# Reshaping a minibinder against an archaeal acetyltransferase

Our target was a ribosomal-protein-alanine N-acetyltransferase from the TACK group of archaea, possibly just one domain of it. The site combined a patch of β-strands rich in charged side chains with a hydrophobic stretch running into a tyrosine-bearing loop.

Target sequence: MNFRRARLEDLDEIMRIEELCFKPSERFSRETYESLLSRKGVAFIVAEIDGRIVGFVAAEARGLKGYVYTINVHPEYQGKGIGKALMKEMETRMRDVGVRIMELEVRVDNKKAVKMYESLGYSTVFFLPSYYGPGKNGYLMRKRISEG

Starting binder, 93 residues: SLTPAEREAAQRALVLLILEHLKTEDKEVLEAVIEIAKMLPDVNAADVAEIFIRKFGKKYPKALTRLVNAFYENGLISEGERKDLLEYIEELQ

This is the structural model for those sequences.
């Protein structure tokens, strides 16, 4: 398994994974992903197996704080620790540019993701009622990452 | 001072009122956001604004600009925080 920066030519594979993982109303648009690819301070990392993209993560550094916009793993490759490995790779790159605090939002009902983030050292710091739509609640989760 | 239950209820109300402000831009709703934010001194107003800008800044730039300016005008965020948050809204367009 290899990690590398995402490129514009990866968008078709990224969008295919997005379509497999999310309902249309929950997906990031192609335009959003294009913006993340071009924005300074964004770490957009793909995981590859045999030349195929199997997952990706995008996070942005803004001063000492980093924010995870999205993390996805192709359904056929889920349950193999790829999401956790992507998060660790992203955190290393964020730490290298001076980030000390990582944050993310997640649906309360996405129990697998919440458990994965907790296993990585994230904890819930803020409840976000109806953040994803009526009755669709979120958590803000945060992790202090140290230099080194 | 607020009990833990009252603090949790106020924090939930803050989020819901901001969501209502984004949809309606009702002046009285924004005034309520400010009032509740003042009741929660341990909740960082710049962090709250940033949460909503990340998700909603492309769709509701005007309402979020008003929120940021109202936070600044009421002493809830610094001038530097105001500048950074407004720049973030602009970057998302």
């Amino acid at each position: 398994m290899n990690f590398r920066r995402a490129r514009l030519e990866d968008l078709d594979e990224i969008m295919r994974i997005e379509e497999l993982c999310f309902k249309p109303s929950e997906r990031f648009s192609r335009e959003t992903y294009e913006s993340l690819l071009s924005r300074k301070g964004v770490a957009f990392i793909v995981a590859e197996i045999d030349g195929r993209i199997v997952g990706f993560v995008a996070a942005e550094a803004r001063g000492l704080k980093g924010y995870v916009y999205t993390i996805n793993v192709h359904p056929e490759y889920q349950g193999k620790g790829i999401g956790k490995a992507l998060m660790k790779e992203m955190e290393t790159r964020m730490r290298d540019v001076g980030v000390r605090i990582m944050e993310l939002e997640v649906r309360v009902d996405n129990k697998k993701a919440v458990k994965m983030y907790e296993s990585l050292g994230y904890s819930t710091v803020f409840f976000l009622p109806s953040y994803y739509g009526p009755g669709k609640n979120g958590y803000l989760m945060r992790k202090r990452i140290s230099e080194g | 001072s607020l009990t833990p239950a009252e603090r949790e209820a106020a924090q939930r109300a803050l989020v819901l009122l901001i969501l209502e402000h984004l949809k309606t831009e009702d002046k009285e709703v924004l005034e309520a956001v400010i009032e509740i934010a003042k009741m929660l001194p341990d909740v960082n107003a710049a962090d709250v604004a940033e949460i909503f800008i990340r998700k909603f800044g492309k769709k509701y730039p005007k309402a979020l600009t008003r929120l940021v300016n109202a936070f600044y005008e009421n002493g809830l965020i610094s001038e530097g925080e105001r500048k950074d948050l407004l720049e973030y809204i602009e970057e998302l367009q």

Binder helix 1 lay along target F126 to S130. Helix 3 met target Y131, Y132 and the charged strands, while helix 5 reached target R62. Each step modified the parent, meaning the best design so far. All structures and shifts in binding were computed, and none was checked by experiment.

## 1. Q11->Y

Binder Q11, in helix 1, rested against target F126 and hydrogen-bonded to the backbone of F127. Replacing it was predicted to be severely damaging. Tyrosine kept the F126 contact but lost the hydrogen bond, apparently gaining nothing in return.

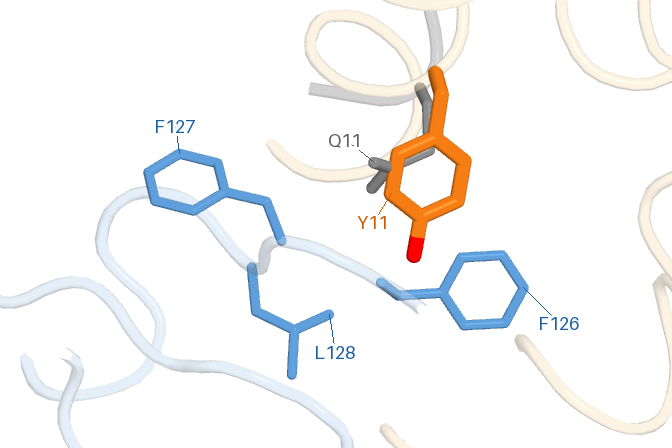
Q11->Y beside target F126, F127 and L128, with the old side chain gray, the new one orange and target residues blue. Each close-up shows one of several predicted models, with close polar atoms joined by dashes; only those that persist from model to model count as bonds in the text.

## 2. V15->A and K55->Y

In helix 1, V15 nestled against target F126, L128 and P129; in helix 3, K55 lay against target Y131 and Y132. Predicted binding was sharply reduced. The variant could not be placed reliably on the target, so its contacts were unknown, and either replacement could have been responsible.

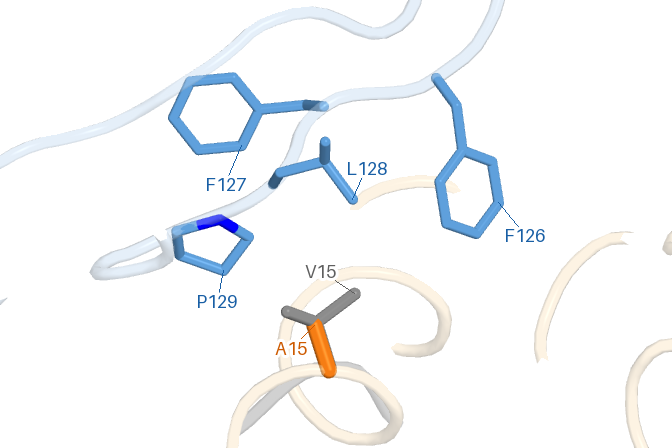
V15->A near target F126 through P129, with the variant superimposed on the parent's pose.

## 3. F56->H

The ring of F56, in helix 3, leaned on target Y131. With histidine there, the binder was far less likely to bind, by the model. H56 only grazed Y131, and binder Q11, L16 and L19 also lost interactions. A smaller, more polar ring may have supported this whole region less well.

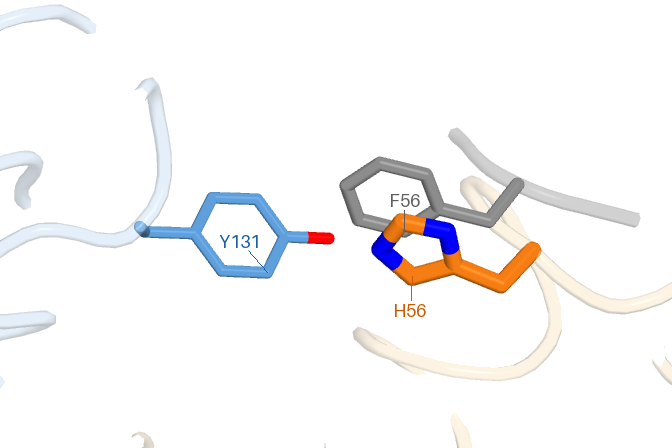
F56->H next to target Y131.

## 4. L16->K and Y88->L

L16 in helix 1 touched target P129, and Y88 in helix 5 touched target R62. Together, the replacements were predicted to be highly damaging. Both contacts survived, but binder R54 abandoned target E103 and E105 for E60 and Y69, ending up near the positive R62. That rearrangement may have been costly, though it could not be assigned to either replacement.

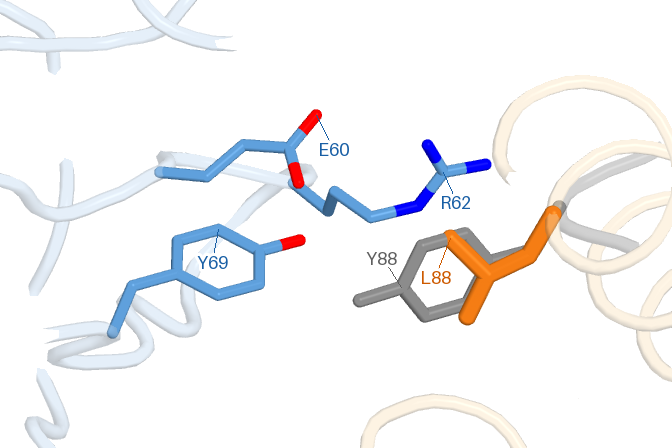
Y88->L with target E60, R62 and Y69.

## 5. L16->A

This step shortened the leucine that met target P129, and predicted binding was greatly reduced. Alanine made no lasting contact, while binder L19 and F56 slipped off target S130 and Y131. Leucine's nonpolar bulk probably helped seat the target loop.

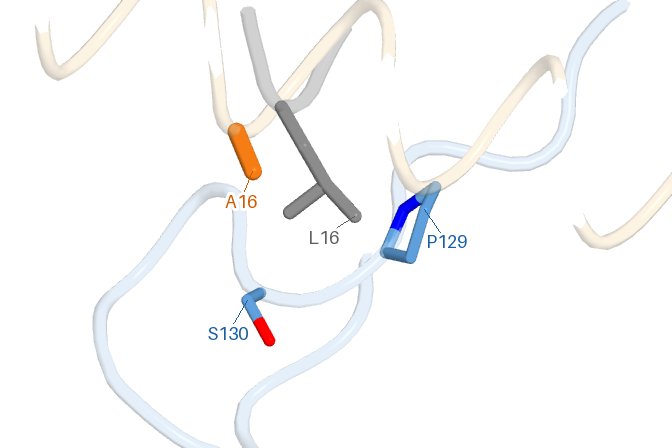
L16->A beside target P129 and S130.

## 6. L19->I

Farther along helix 1, L19 sat against target S130. Swapping it for its isomer was predicted to be damaging. Isoleucine still reached S130, so the contacts offered no explanation; perhaps leucine's particular shape fitted better.

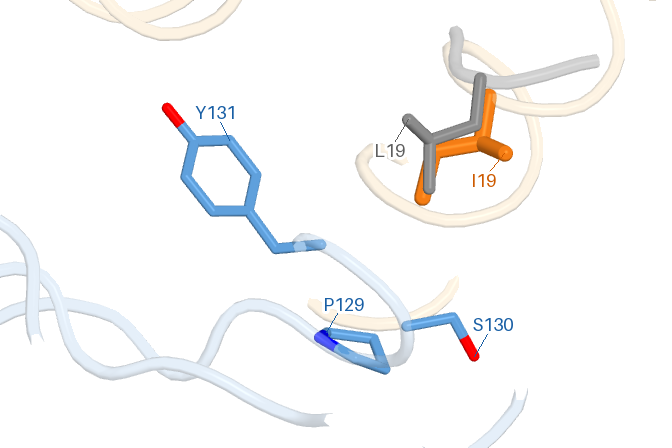
L19->I alongside target P129, S130 and Y131.

## 7. L19->F and L92->M

The same neighbor of target S130 was replaced together with L92, which brushed target R39 from helix 5. By the model, this variant was less likely to bind. F19 reached both S130 and Y131, but binder F52 and F56 lost Y131, and M92 held no persistent contact. The new ring may have displaced its neighbors, although the methionine could also have mattered.

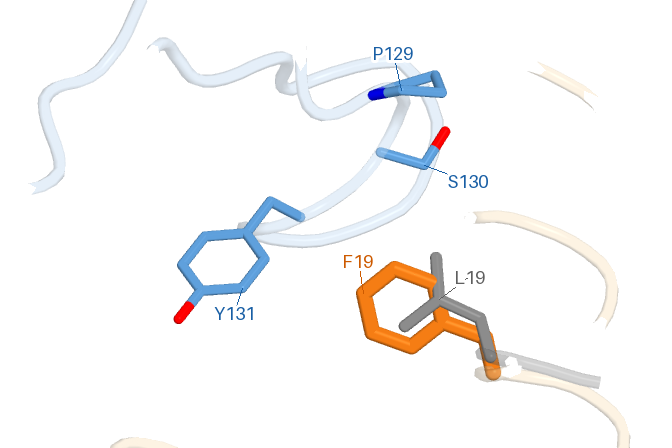
L19->F facing target P129, S130 and Y131.

## 8. L16->K and F56->Y

These replacements involved the binder's contacts with target P129 and Y131, respectively. Predicted binding was reduced by a wide margin. K16 still touched P129, while Y56 traded side-chain packing for a hydrogen bond to the Y131 backbone. Both added polarity where nonpolar contact seemed preferable, but their effects could not be separated.

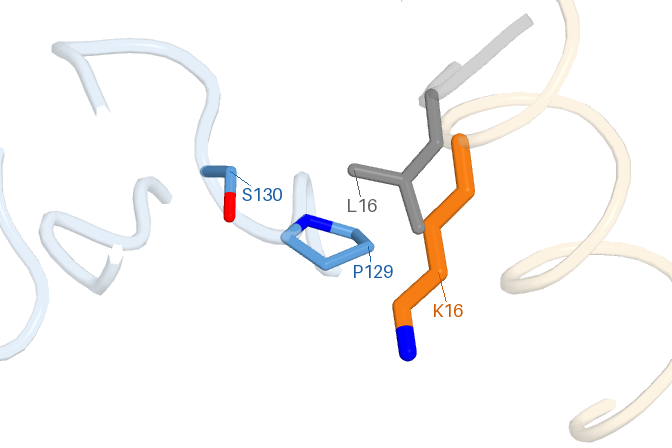
L16->K near target P129 and S130.

## 9. K55->L and K58->H

In helix 3, K55 lay along target Y131 and Y132, whereas K58 had no regular partner. The pair was predicted to be very damaging. L55 touched target E105, L128 and Y131 but not Y132, and H58 stayed clear. Binder Q11 lost its hydrogen bond, and V15 lost target L128 and P129. Lysine's long chain may have suited the two tyrosines better, though position 58 could not be excluded.

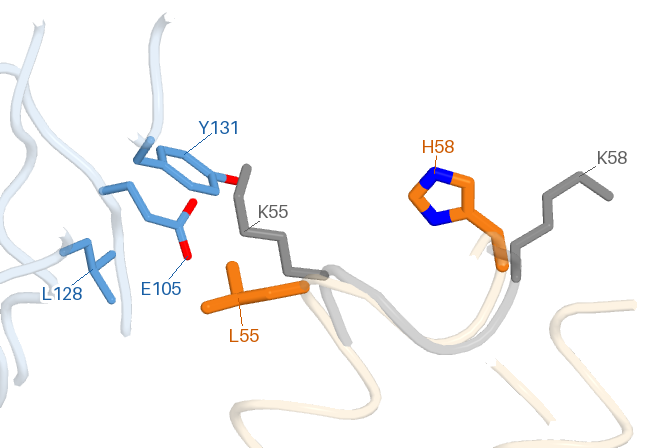
K55->L and K58->H with target E105, L128 and Y131, the parent binder overlaid on the variant's pose.

## 10. F56->L

Here the ring against target Y131 gave way to an aliphatic side chain. The model made binding much less likely. L56 failed to hold the target, binder Q11 lost its hydrogen bond, and binder R54 dropped its salt bridge with target E103 while picking up Y69. Taken with histidine and tyrosine, this suggested a need for a ring that was both large and nonpolar.

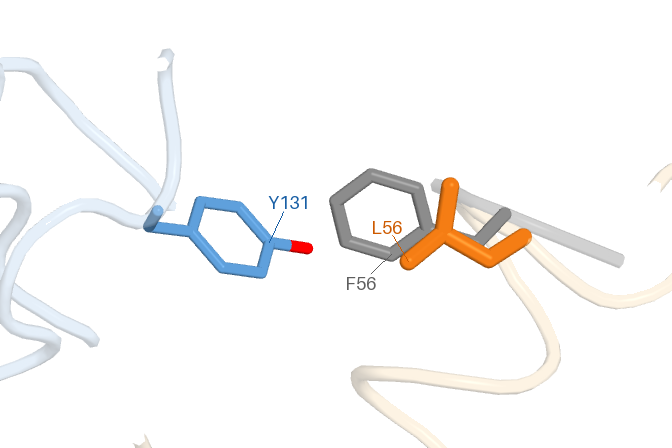
F56->L beside target Y131.

## 11. R54->N

R54, in helix 3, rested on target Y67 and formed salt bridges with E103 and E105. With asparagine, predicted binding was reduced. The Y67 contact remained but both bridges vanished, suggesting that this acidic patch favored a long, positive side chain.

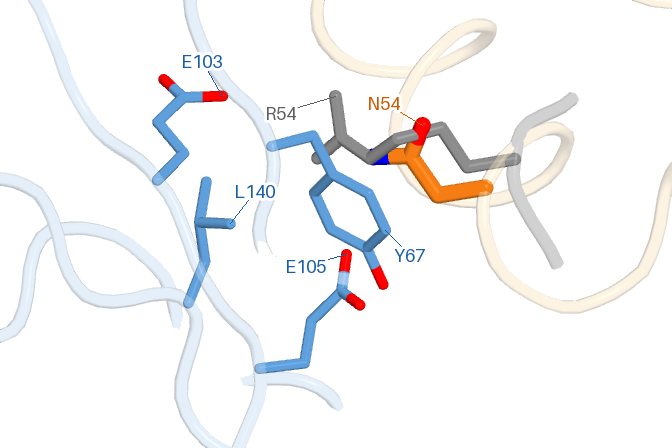
R54->N among target Y67, E103, E105 and L140.

## 12. R12->Q

In helix 1, R12 lay against target F127 and P129. Its replacement was predicted to be advantageous, and the variant became the parent. Glutamine kept both contacts, leaving the gain unexplained. Arginine had formed no salt bridge here, so its charge may have been unnecessary.

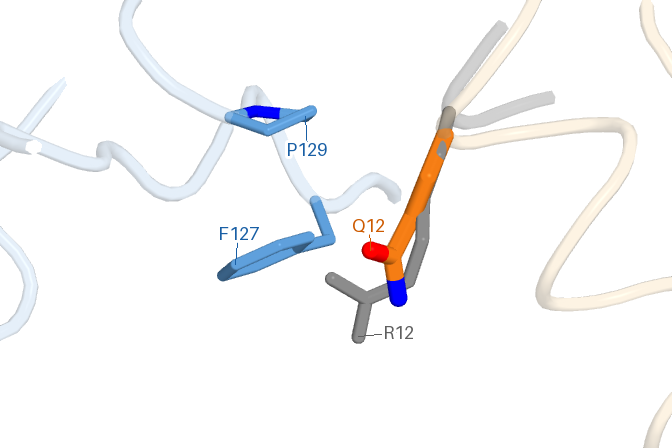
R12->Q against target F127 and P129.

## 13. E91->Y

E91, in helix 5, formed a salt bridge with target R62. Predicted binding was improved, and tyrosine was carried forward. Y91 met target R39 and E60, hydrogen-bonding to the latter. Binder E50 and D84 now paired with R62, although binder I51 lost target L128. Tyrosine probably helped by adding contact surface and removing a negative charge that had started out close to E60.

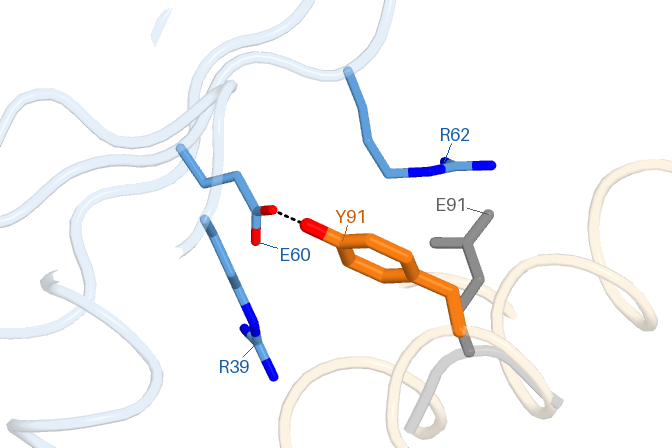
E91->Y with target R39, E60 and R62.

## 14. Q11->F and A13->K

Q11 still touched target F126 and bonded to the F127 backbone; A13, also in helix 1, had no stable target contact. This variant was more likely to bind, by the model, and both replacements entered the parent.

F11 gave up the hydrogen bond but reached target F126 and L128, while K13 stayed off the target. Binder I51 took over from V43 against F126. The added L128 contact, which tyrosine had not made in step 1, may have compensated for the bond. However, the parent differed and K13 came along, so phenylalanine could not take sole credit.

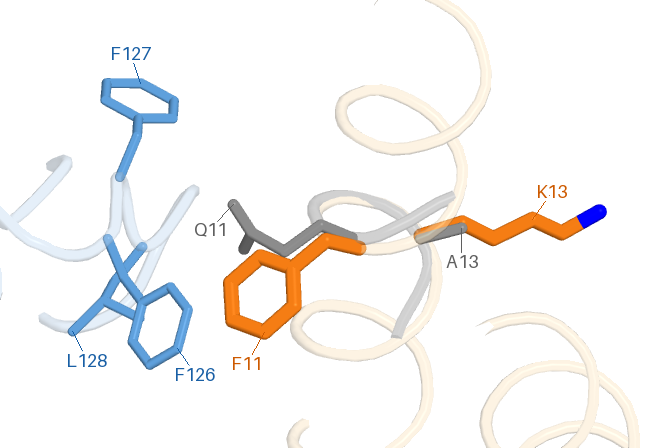
Q11->F and A13->K, with target F126, F127 and L128.

## 15. Y88->L

The helix 5 tyrosine against target R62 was now replaced alone. The change was predicted to be damaging and was not kept. Leucine still touched R62, but the salt bridges from binder D84 to target R62 and binder R54 to target E105 disappeared. As in step 4, R54 was disturbed, hinting that the ring helped organize this charged network.

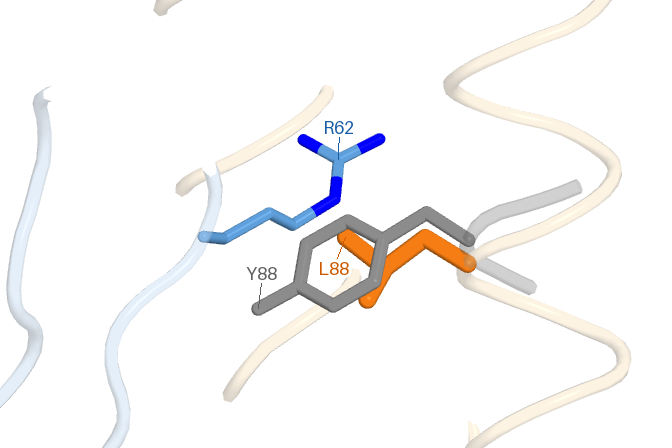
Y88->L beside target R62.

## What the target asked of a binder

The best design came from step 14 and carried Q11->F, R12->Q, A13->K and E91->Y. Its modelled interface was confident, and its predicted binding was greatly improved over the start.

Final sequence: SLTPAEREAAFQKLVLLILEHLKTEDKEVLEAVIEIAKMLPDVNAADVAEIFIRKFGKKYPKALTRLVNAFYENGLISEGERKDLLEYIEYLQ

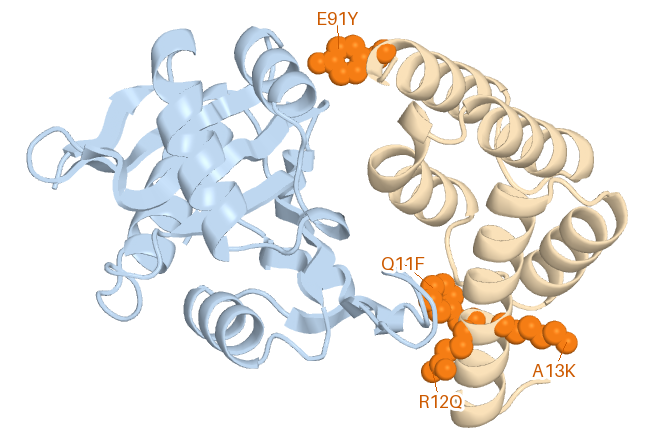
The final complex, with the target pale blue, the binder pale orange and side chains differing from the start as orange spheres.

Along target F126 to Y132, the predictions favored closely fitted, mostly nonpolar side chains: binder F11, V15, L16 and L19, with neutral Q12 beside them. Target Y131 gathered binder I51, F52, F56 and the long chain of K55, though I51 and F52 were never varied.

On the strands, they favored complementary charges: binder R54 against target E103 and E105, and the untested acids D47, E50 and D84 against target K65 and R62. Helix 5 did best with tyrosines at 88 and 91, facing target R62 and the R39 and E60 pair, respectively.

The changes to avoid, by the model, were shrinking L16, reshaping L19, replacing F56, removing the charge of R54, losing the ring at 88, and giving up the hydrogen bond at 11 without gaining packing in return.